# Reshaping an antibody Fv against ribosomal protein bL9

The target is the large ribosomal subunit protein bL9.

Target sequence: MKVILQEDIENLGFEYEVVNVKPGYARNFLIPQKKAKLAIPANMEELNQILDERKEIEEAAIAKANAIVESMQGLEITILAKVGEGDKLFGSINNIDLTKYLNKNGVEVERKHVQILGKNIKRLGHYHGLVKPHRDVEYEFTFDVVPE

Starting Fv, heavy chain (HC) and light chain (LC), each numbered sequentially: VH: DVQLQESGPSLVKPSQTLSLTCSVTGDLFTAHNHSWIRKFPGNRLEYMGYVHSSHHAPYNPSLKSRISITRDTSKNQYYLDLNSVTTEDTATYYCANEELQYWGQGTLVTVSA VL: DIVLTQSPATLSVTPGNSVSLSCRASQSPFPGRHWYQQKSHESPRLLIKYMNAMKSGIPSRFSGSGSGTDFTLSINSVETEDFGMYFCQQWWWNVWTFGGGTKLEIK

Predicted complex (target, then binder):
Amino acid sequence: MKVILQEDIENLGFEYEVVNVKPGYARNFLIPQKKAKLAIPANMEELNQILDERKEIEEAAIAKANAIVESMQGLEITILAKVGEGDKLFGSINNIDLTKYLNKNGVEVERKHVQILGKNIKRLGHYHGLVKPHRDVEYEFTFDVVPE
Amino acid sequence: DVQLQESGPSLVKPSQTLSLTCSVTGDLFTAHNHSWIRKFPGNRLEYMGYVHSSHHAPYNPSLKSRISITRDTSKNQYYLDLNSVTTEDTATYYCANEELQYWGQGTLVTVSA
Amino acid sequence: DIVLTQSPATLSVTPGNSVSLSCRASQSPFPGRHWYQQKSHESPRLLIKYMNAMKSGIPSRFSGSGSGTDFTLSINSVETEDFGMYFCQQWWWNVWTFGGGTKLEIK
């Protein structure tokens, strides 16, 4: 089911983005709470008008997103973690943890725009992340999780 | 400009340990990870594992009981040890940097009685 | 474990024609998709990083694309220097997984 997001939703998309979701999620959660609208022609026309009116704000948002990506250039990311048996972490590393590390290194990004690609990080190793501060701006990077 | 060069024996007997060295030179080399890859007869590539600048070294599970990858940061050298080799370990061995952007020229190692 | 299936295994082409090489992953798409060229008696050379980012110094006739579990290497107007082996790869759980390769040869 295609819906138009009415706000930024972590792990789903940005305000005014058209996304596919499970019908039950849309009908029972997103639409009743006014977090999304059905992507019918009338709502798509309304979306286009909103986007036209917000053009200057959108350009500023893209410029800010590009600055975030620029701050990541040449950045080498190593996360120290405590391990239990073998290479297994005592816990896991999620996008909240990764965002904190990025912020410490001068990358001013919100956790909702940071994604760990692949499965949850429960072991030491080499991993891939994605920063997507805007629907049109994304940057894939690598990081390592190594023992303390 | 980054250059990697493998060195070591070209012939190893079954049951012995295969030991190779990767020497790295270059003006702009700053990668944290160094990897070993091998190419079997018939053009199949197998990733063996890597060592991080922290000395942490994850391995391909298929090799975990036999492999050791280490580094000497002061010499810019990286080492592969593969224990208990068989003729199935005959391959061209490559070292490579992080994300496998730069590769060495490779060294053919034959395991034969 | 991830299996990368490359097709075709062999592709015969006349220089000047364009071709596409296919790579399919057995599981959900993950980033870290790379393409390599290996000519006879040479080490592999990185062509495409992260599915569509060209490595510096690679001719513009090469391009990468893909979505989901499928990704493609395209060569516009194949030149005689392009013949050789092409490998796709993907990162999965501390291992770079390689496809079986596509041999690009003169028709």

Every structure and binding effect described here was computed, not measured; the effects are plausible, but they remain predictions.

## 1. HC Thr30→Leu with HC Tyr50→Asp

Here was the call for HC Thr30→Leu with HC Tyr50→Asp: predicted binding was sharply down. The starting design remained the running best. Thr30, in CDR-H1, had only grazed the target's Glu76. Tyr50, in CDR-H2, had done more, packing on the target's His126 and hydrogen-bonding to that residue's backbone. With both replacements in place, the model could not settle on a reliable arrangement of the complex, so no new contacts can be read. Aspartate is small and has no aromatic ring, which probably left the His126 surface poorly covered, although the pair was not separated.

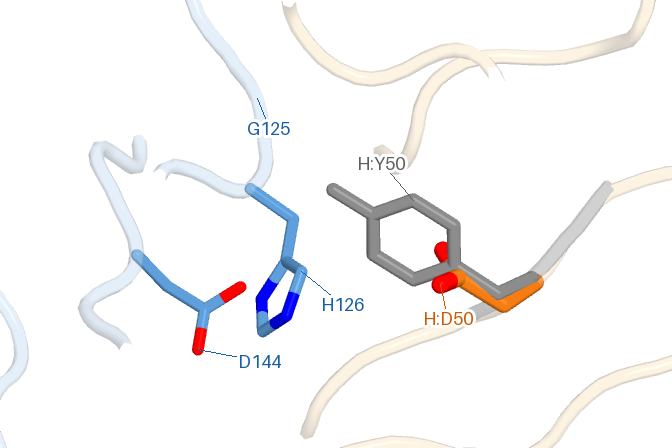
HC Tyr50→Asp laid onto the earlier design's pose, with the old side chain in gray, the new one in orange and the target's Gly125, His126 and Asp144 in blue. Dashes in these pictures mark polar contacts in a single prediction; the text counts only contacts that most of the models share.

## 2. HC Asn33→Asp with HC Tyr50→Phe

The HC Asn33→Asp and HC Tyr50→Phe change was predicted to hurt binding badly, and the running best stayed as it was. Asn33, in CDR-H1, had hydrogen-bonded to the target's His126 and Asp144. Tyr50 had again supplied its ring and its hydrogen bond at His126. Phenylalanine keeps the ring but loses the hydroxyl, while aspartate at position 33 brings a negative charge towards the target's own Asp144. Either could plausibly have done the harm. The modelled complex was too uncertain to show which.

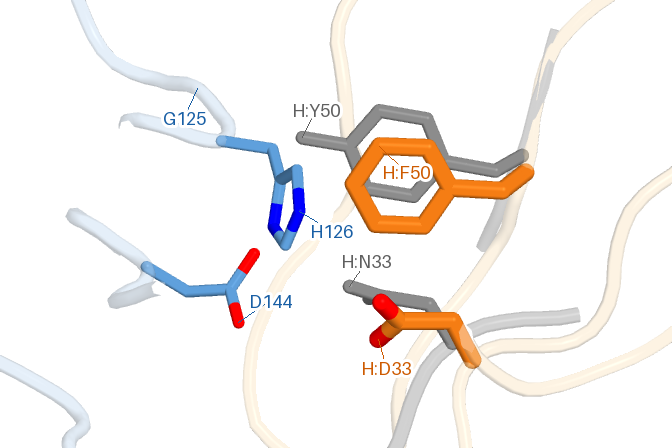
HC Asn33→Asp and HC Tyr50→Phe laid onto the earlier design's pose, with the target's Gly125, His126 and Asp144.

## 3. HC Tyr50→Gln with HC His52→Arg

Due to HC Tyr50→Gln and HC His52→Arg, the interaction was predicted to be severely undermined. Neither replacement was kept. His52, in CDR-H2, had packed on the target's Thr78, Asp144 and Val146 and hydrogen-bonded to Thr78. Arginine might have been expected to welcome nearby Asp144, but no dependable pose emerged to show such a pairing. Glutamine is polar like tyrosine yet has no ring to lay against His126, a likely part of the loss. The separate effect of His52→Arg is unknown.

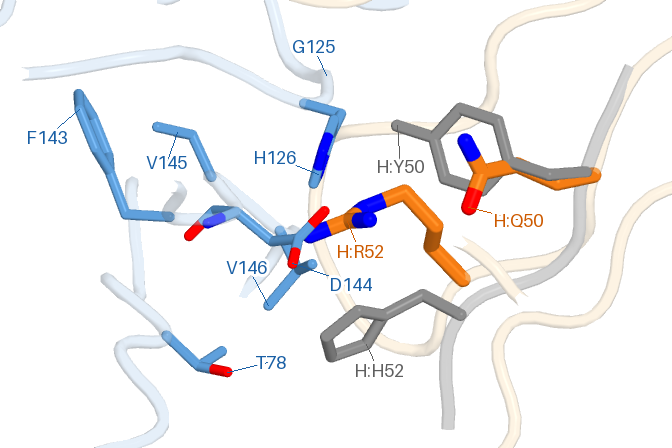
HC Tyr50→Gln and HC His52→Arg laid onto the earlier design's pose, with target residues including Thr78, His126, Asp144 and Val146.

## 4. LC Pro29→Leu with LC Gly32→Leu

If the binder was edited by LC Pro29→Leu and LC Gly32→Leu, it was expected to bind the target more strongly. Both replacements were carried forward into a new running best. Both sit in CDR-L1. Pro29 had made no lasting contact with the target, and neither did Leu29. Gly32 had only brushed the target's His128 and Glu140, whereas Leu32 packed on Leu117 and His128. The neighboring Phe30 also came to pack on Leu117, while Pro31 gave up its packing there. The likeliest reason for the gain is the added nonpolar surface against Leu117, though the two leucines were not tested apart.

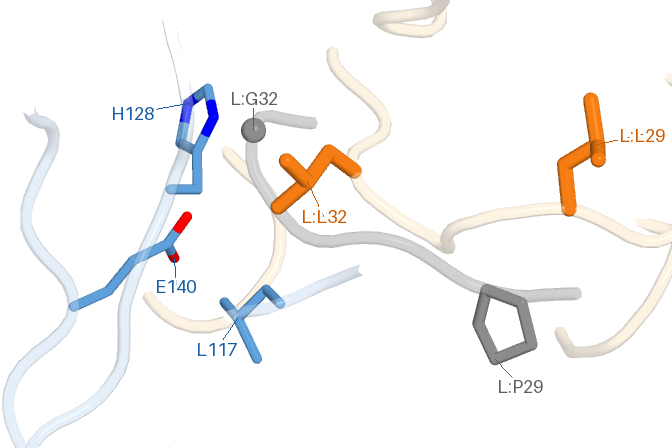
LC Pro29→Leu and LC Gly32→Leu, with the target's Leu117, His128 and Glu140.

## 5. HC Glu99→Asn with LC Trp91→Ser

Here was the call for HC Glu99→Asn with LC Trp91→Ser: predicted binding was far down. The running best from trial 4 was retained. Glu99, in CDR-H3, had hydrogen-bonded to the target's His126 and His128 and packed on Thr142. Trp91, in CDR-L3, had packed on His126 and hydrogen-bonded to its backbone. The new complex could not be placed with confidence. Serine is far too small to replace tryptophan's broad surface, and asparagine lacks glutamate's charge. These are reasonable suspects, but their shares cannot be told apart.

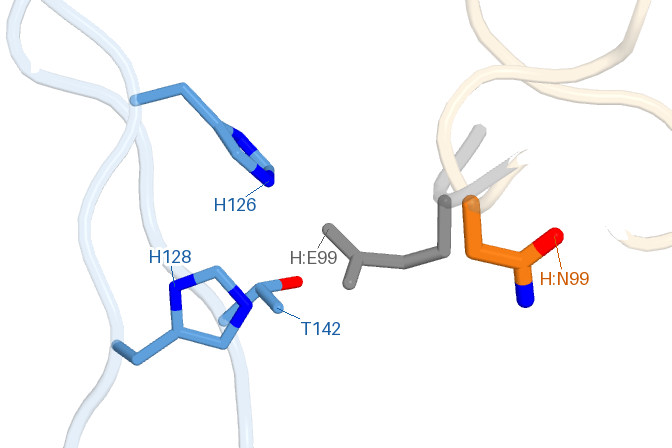
HC Glu99→Asn laid onto the earlier design's pose, with the target's His126, His128 and Thr142.

## 6. LC Leu32→Asp with LC Trp93→Glu

The LC Leu32→Asp and LC Trp93→Glu change was predicted to be neutral for binding, and neither replacement was adopted. Leu32 had packed on the target's Leu117 and His128; Asp32 instead sat near Glu140, a negative charge beside another. Trp93, in CDR-L3, had packed on Arg123, while Glu93 found no steady partner. On contacts alone a loss would have seemed likelier, so they do not explain the flat result. It also cautions against crediting Leu32 with all of the gain in trial 4.

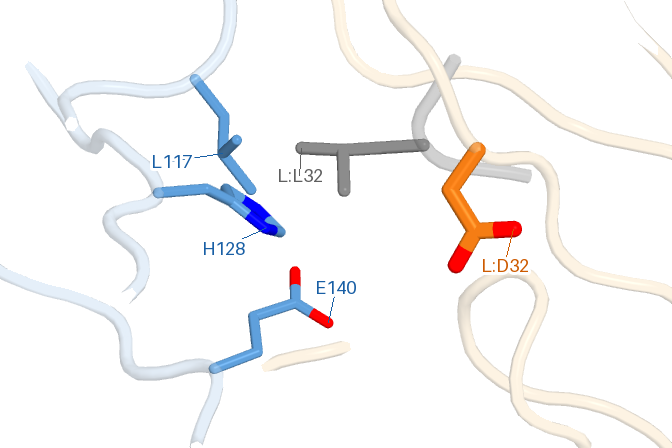
LC Leu32→Asp, with the target's Leu117, His128 and Glu140.

## 7. LC Pro31→Arg with LC Trp93→Asp

Due to LC Pro31→Arg and LC Trp93→Asp, the interaction was predicted to be reinforced. Both replacements joined LC Leu29 and Leu32 in the running best. Pro31, in CDR-L1, had been without a steady contact; Arg31 formed salt bridges with the target's Glu138 and Glu140. Asp93 gave up tryptophan's packing on Arg123 but formed a salt bridge with Lys119. Nearby, the binder's existing Arg33 gained packing on His128 and a salt bridge with Glu140, and Met51 packed on Thr142, while Leu32 lost its packing on His128. Opposite charges now met on both sides of the light-chain contact, which probably accounts for the gain, though not for how it divides between the two edits.

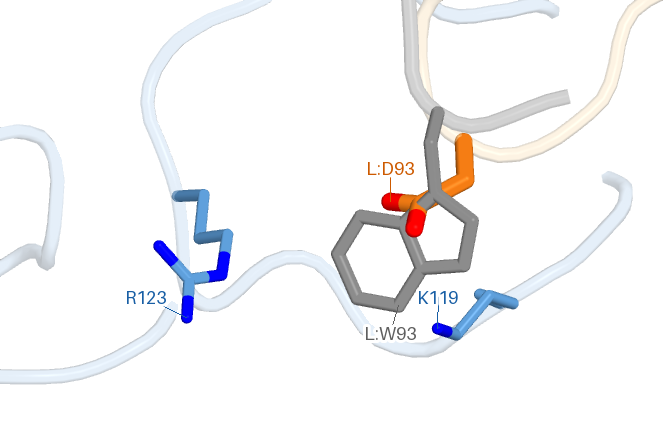
LC Trp93→Asp, with the target's Lys119 and Arg123.

## 8. HC His52→Leu with LC Phe30→Asp

If the binder was edited by HC His52→Leu and LC Phe30→Asp, it was expected to bind the target much less strongly. The trial 7 design stayed the running best. Leu52 packed on the target's Gly125 and Asp144, without histidine's contacts to Thr78 and Val146. Phe30 had packed on Leu117 and Leu130; Asp30 merely skimmed Gln115, Leu117 and Gly118. A charged side chain is a poor match for those leucines. The whole pose also shifted, costing HC His32 its hydrogen bond to Glu76 and HC Asn33 its bonds to His126 and Asp144. New packing by LC Asn94 and Trp96 did not make up for this.

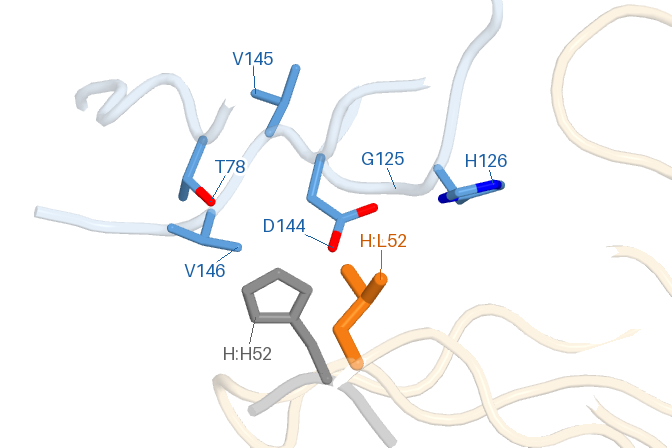
HC His52→Leu, with target residues including Thr78, Gly125, Asp144 and Val146.

## 9. LC Asn94→Ser with LC Val95→Ile

Here was the call for LC Asn94→Ser with LC Val95→Ile: predicted binding was down, and the running best was unchanged. Asn94, in CDR-L3, had hydrogen-bonded to the backbone of the target's Leu124 and His126 and packed on Gly125. Ser94 scarcely reached Leu124 and Gly125. Residue 95 made no steady target contact before or after. Asp93, though unedited, lost its salt bridge with Lys119. Serine's shorter side chain probably could not span the distance asparagine had covered.

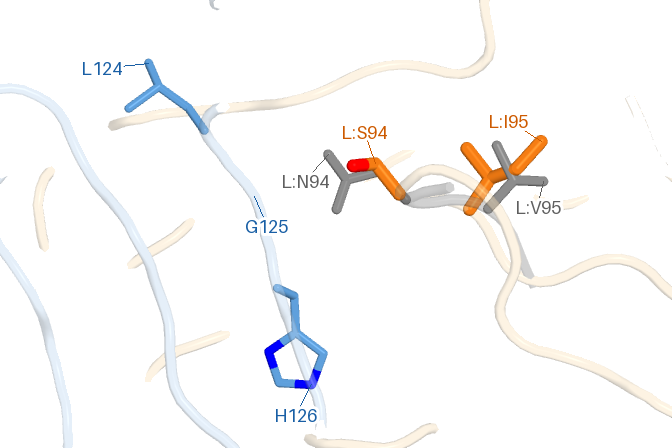
LC Asn94→Ser and LC Val95→Ile, with the target's Leu124, Gly125 and His126.

## 10. HC Tyr50→His with HC Glu98→His

The HC Tyr50→His and HC Glu98→His change was predicted to hurt binding severely, so neither was carried forward. Glu98, in CDR-H3, had sat close to the target's Asp144, negative against negative. Removing that charge might have been expected to help, yet the modelled complex lost its definition. Histidine is aromatic, but smaller than tyrosine and without its phenol hydroxyl, so it may have been an inadequate substitute at His126. The pairing hides whatever Glu98→His did alone.

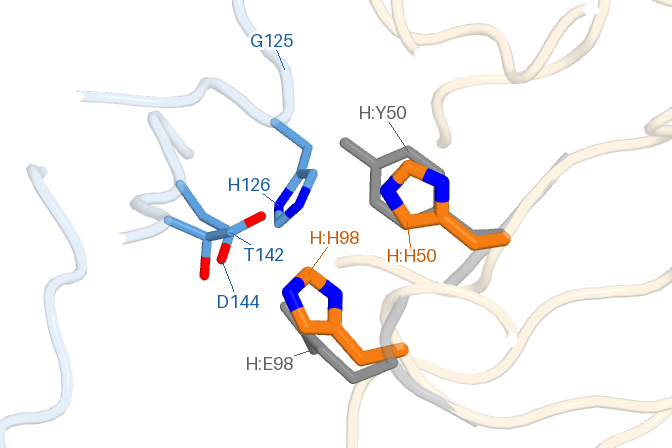
HC Tyr50→His and HC Glu98→His laid onto the earlier design's pose, with the target's Gly125, His126, Thr142 and Asp144.

## 11. HC His32→Tyr with HC His52→Leu

Due to HC His32→Tyr and HC His52→Leu, the interaction was predicted to be heavily undermined, and the running best stood. His32, in CDR-H1, had packed on and hydrogen-bonded to the target's Glu76. His52 had packed on Thr78, Asp144 and Val146. No trustworthy placement was left to show what Tyr32 or Leu52 did. Leucine's lack of polarity may suit the mixed surface around Asp144 poorly, but the contribution of Tyr32 is unresolved.

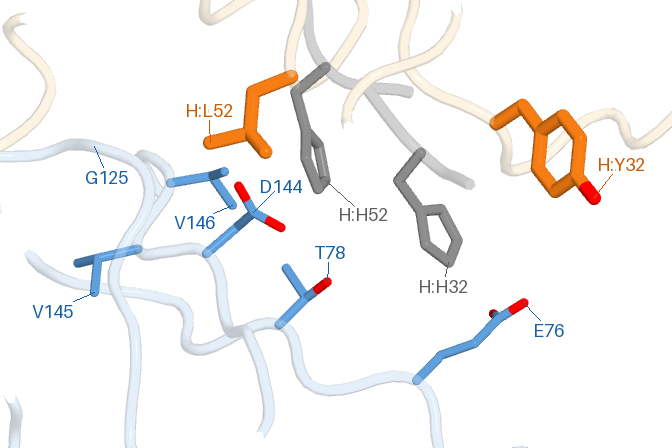
HC His32→Tyr and HC His52→Leu laid onto the earlier design's pose, with target residues including Glu76, Thr78, Asp144 and Val146.

## 12. LC Met51→Lys with LC Trp91→Ser

If the binder was edited by LC Met51→Lys and LC Trp91→Ser, it was expected to bind the target less strongly. The running best kept Met51 and Trp91. Met51, in CDR-L2, had packed on the target's Glu140, Phe141 and Thr142. Lys51 formed a salt bridge with Glu138, but Arg31 lost its own to the same residue. Ser91 barely met His128 and gave up tryptophan's packing and backbone hydrogen bond at His126. LC Asn52 also lost its contacts with Tyr139 and the Glu140 backbone. The likely problem is that one new charge pair did not repay so much lost surface.

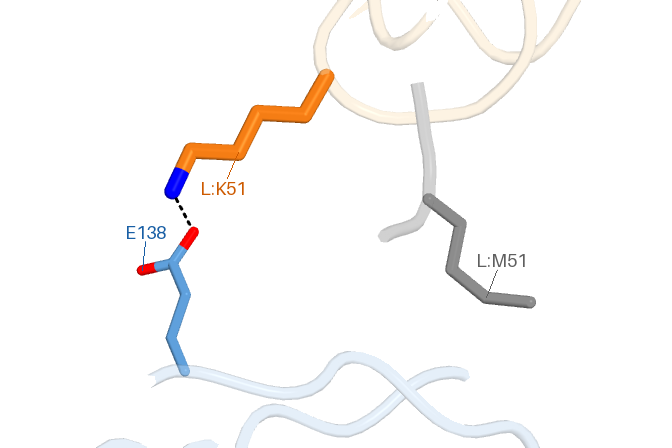
LC Met51→Lys, with the old binder laid onto the new pose and the target's Glu138 shown.

## 13. HC Leu100→Met with LC Trp92→Tyr

Here was the call for HC Leu100→Met with LC Trp92→Tyr: predicted binding was down, and neither was kept. HC residue 100, in CDR-H3, had no steady target contact with either side chain. Trp92, in CDR-L3, had packed on the target's Lys119, which Tyr92 hardly touched. Met51 and Asn52 also lost packing in CDR-L2. Tyrosine's smaller aromatic surface may explain the weaker hold on Lys119, but an indirect effect of Met100 cannot be excluded.

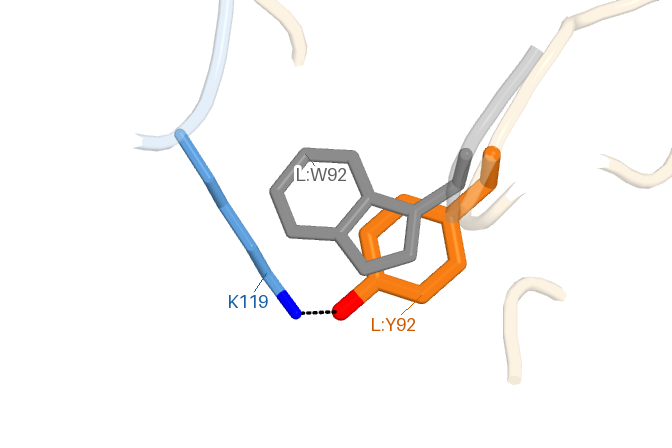
LC Trp92→Tyr, with the target's Lys119.

## 14. LC Trp92→Tyr with LC Asn94→Tyr

The LC Trp92→Tyr and LC Asn94→Tyr change was predicted to hurt binding greatly, leaving the running best in place. This time Tyr92 did pack on the target's Lys119. Tyr94 kept the packing on Gly125 but not asparagine's hydrogen bonds to the backbone of Leu124 and His126, and Asp93 lost its salt bridge with Lys119. Tyrosine's bulk was probably a poor replacement for compact, polar asparagine.

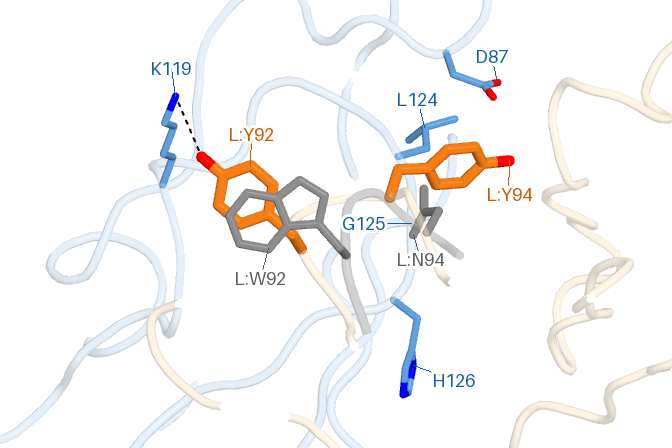
LC Trp92→Tyr and LC Asn94→Tyr, with target residues including Lys119, Leu124, Gly125 and His126.

## 15. LC Trp91→Asn with LC Asp93→Val

Due to LC Trp91→Asn and LC Asp93→Val, the interaction was predicted to be profoundly undermined. Both were dropped. Asn91 hydrogen-bonded to the target's His128 but lost tryptophan's contacts with His126. Val93 only grazed Lys119, since an uncharged side chain cannot form a salt bridge. HC His52 and Glu98 gained contacts, yet Met51 and Asn52 lost theirs. The trial does not show which replacement cost more.

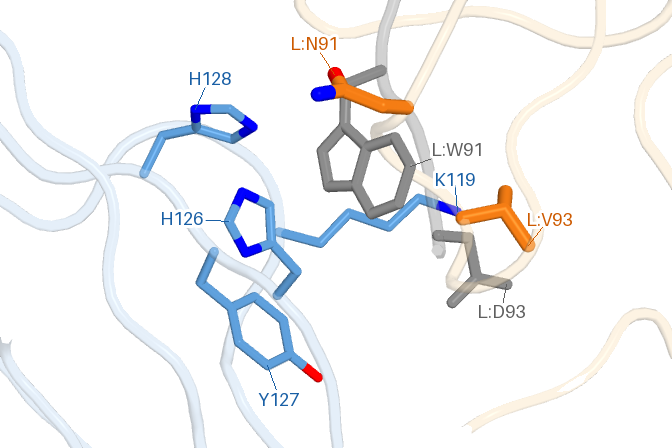
LC Trp91→Asn and LC Asp93→Val, with the target's Lys119, His126, Tyr127 and His128.

## 16. HC Asn33→Thr with LC Arg33→Tyr

If the binder was edited by HC Asn33→Thr and LC Arg33→Tyr, it was expected to bind the target far less strongly. The running best did not change. HC Thr33 only skimmed the target's His126 and Asp144, where asparagine had hydrogen-bonded to both. LC Arg33 had packed on His128 and formed a salt bridge with Glu140; Tyr33 held no steady contact. Losing arginine's positive charge beside an acidic residue probably contributed, alongside the loss at HC Asn33.

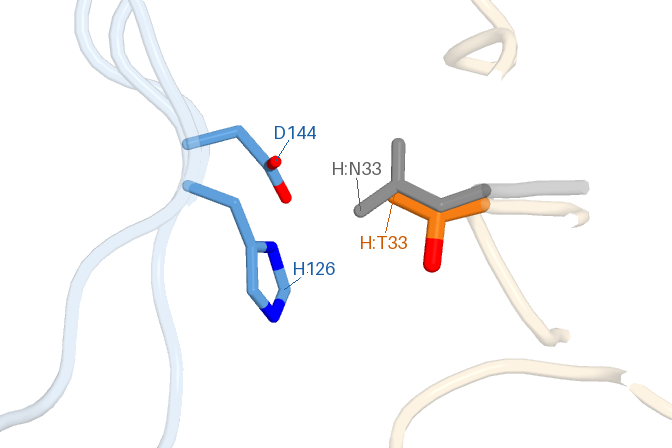
HC Asn33→Thr, with the target's His126 and Asp144.

## The best design

The trial 7 design finished as the overall best, predicted to bind far better than the start. It carries four LC replacements: Pro29→Leu, Pro31→Arg, Gly32→Leu and Trp93→Asp.

Best Fv, HC and LC: VH: DVQLQESGPSLVKPSQTLSLTCSVTGDLFTAHNHSWIRKFPGNRLEYMGYVHSSHHAPYNPSLKSRISITRDTSKNQYYLDLNSVTTEDTATYYCANEELQYWGQGTLVTVSA VL: DIVLTQSPATLSVTPGNSVSLSCRASQSLFRLRHWYQQKSHESPRLLIKYMNAMKSGIPSRFSGSGSGTDFTLSINSVETEDFGMYFCQQWWDNVWTFGGGTKLEIK

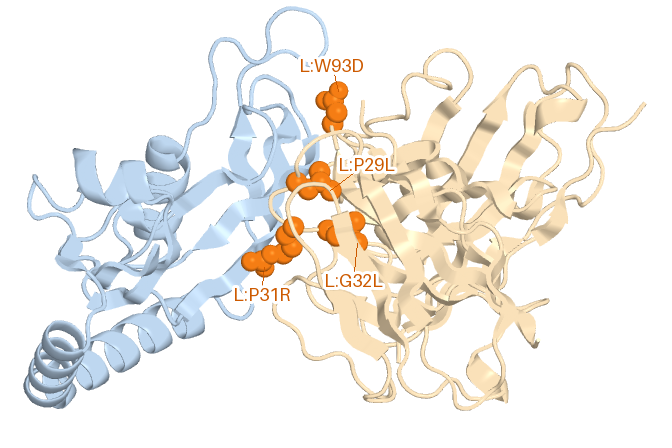
The whole complex, with the target in pale blue, the binder in pale orange and the side chains that differ from the start as orange spheres.

## What this target wants from a binder

The predictions favor keeping the heavy-chain core. Tyr50 should supply both a large ring and a hydroxyl at the target's His126: Asp, Phe, Gln and His all fared far worse there. Asn33 suits His126 and Asp144 as a compact polar residue, and neither Asp nor Thr replaced it well. His52 also looks worth keeping, since Arg and Leu both appeared in large losses. Each of these edits had a partner, so the evidence is consistent rather than isolated.

On the light chain, the predictions favor broad aromatic surface from Trp91 at His126 and from Trp92 at Lys119, with Asn94 reaching the backbone of Leu124 and His126. Positive side chains at 31 and 33 suit the acidic Glu138 and Glu140. Asp93 suits Lys119, although Glu93 found no such partner. Nonpolar Phe30 fits Leu117 and Leu130; the value of Leu32 is less certain, because its swap to Asp came out flat in combination.

What to avoid, on this evidence, is shrinking the aromatic anchors, trading Asn94 for something shorter or much bulkier, or giving up the charges that face Glu140 and Lys119. New acids near Glu140 or Asp144 also carry a risk, though the predictions do not show it to be uniformly costly.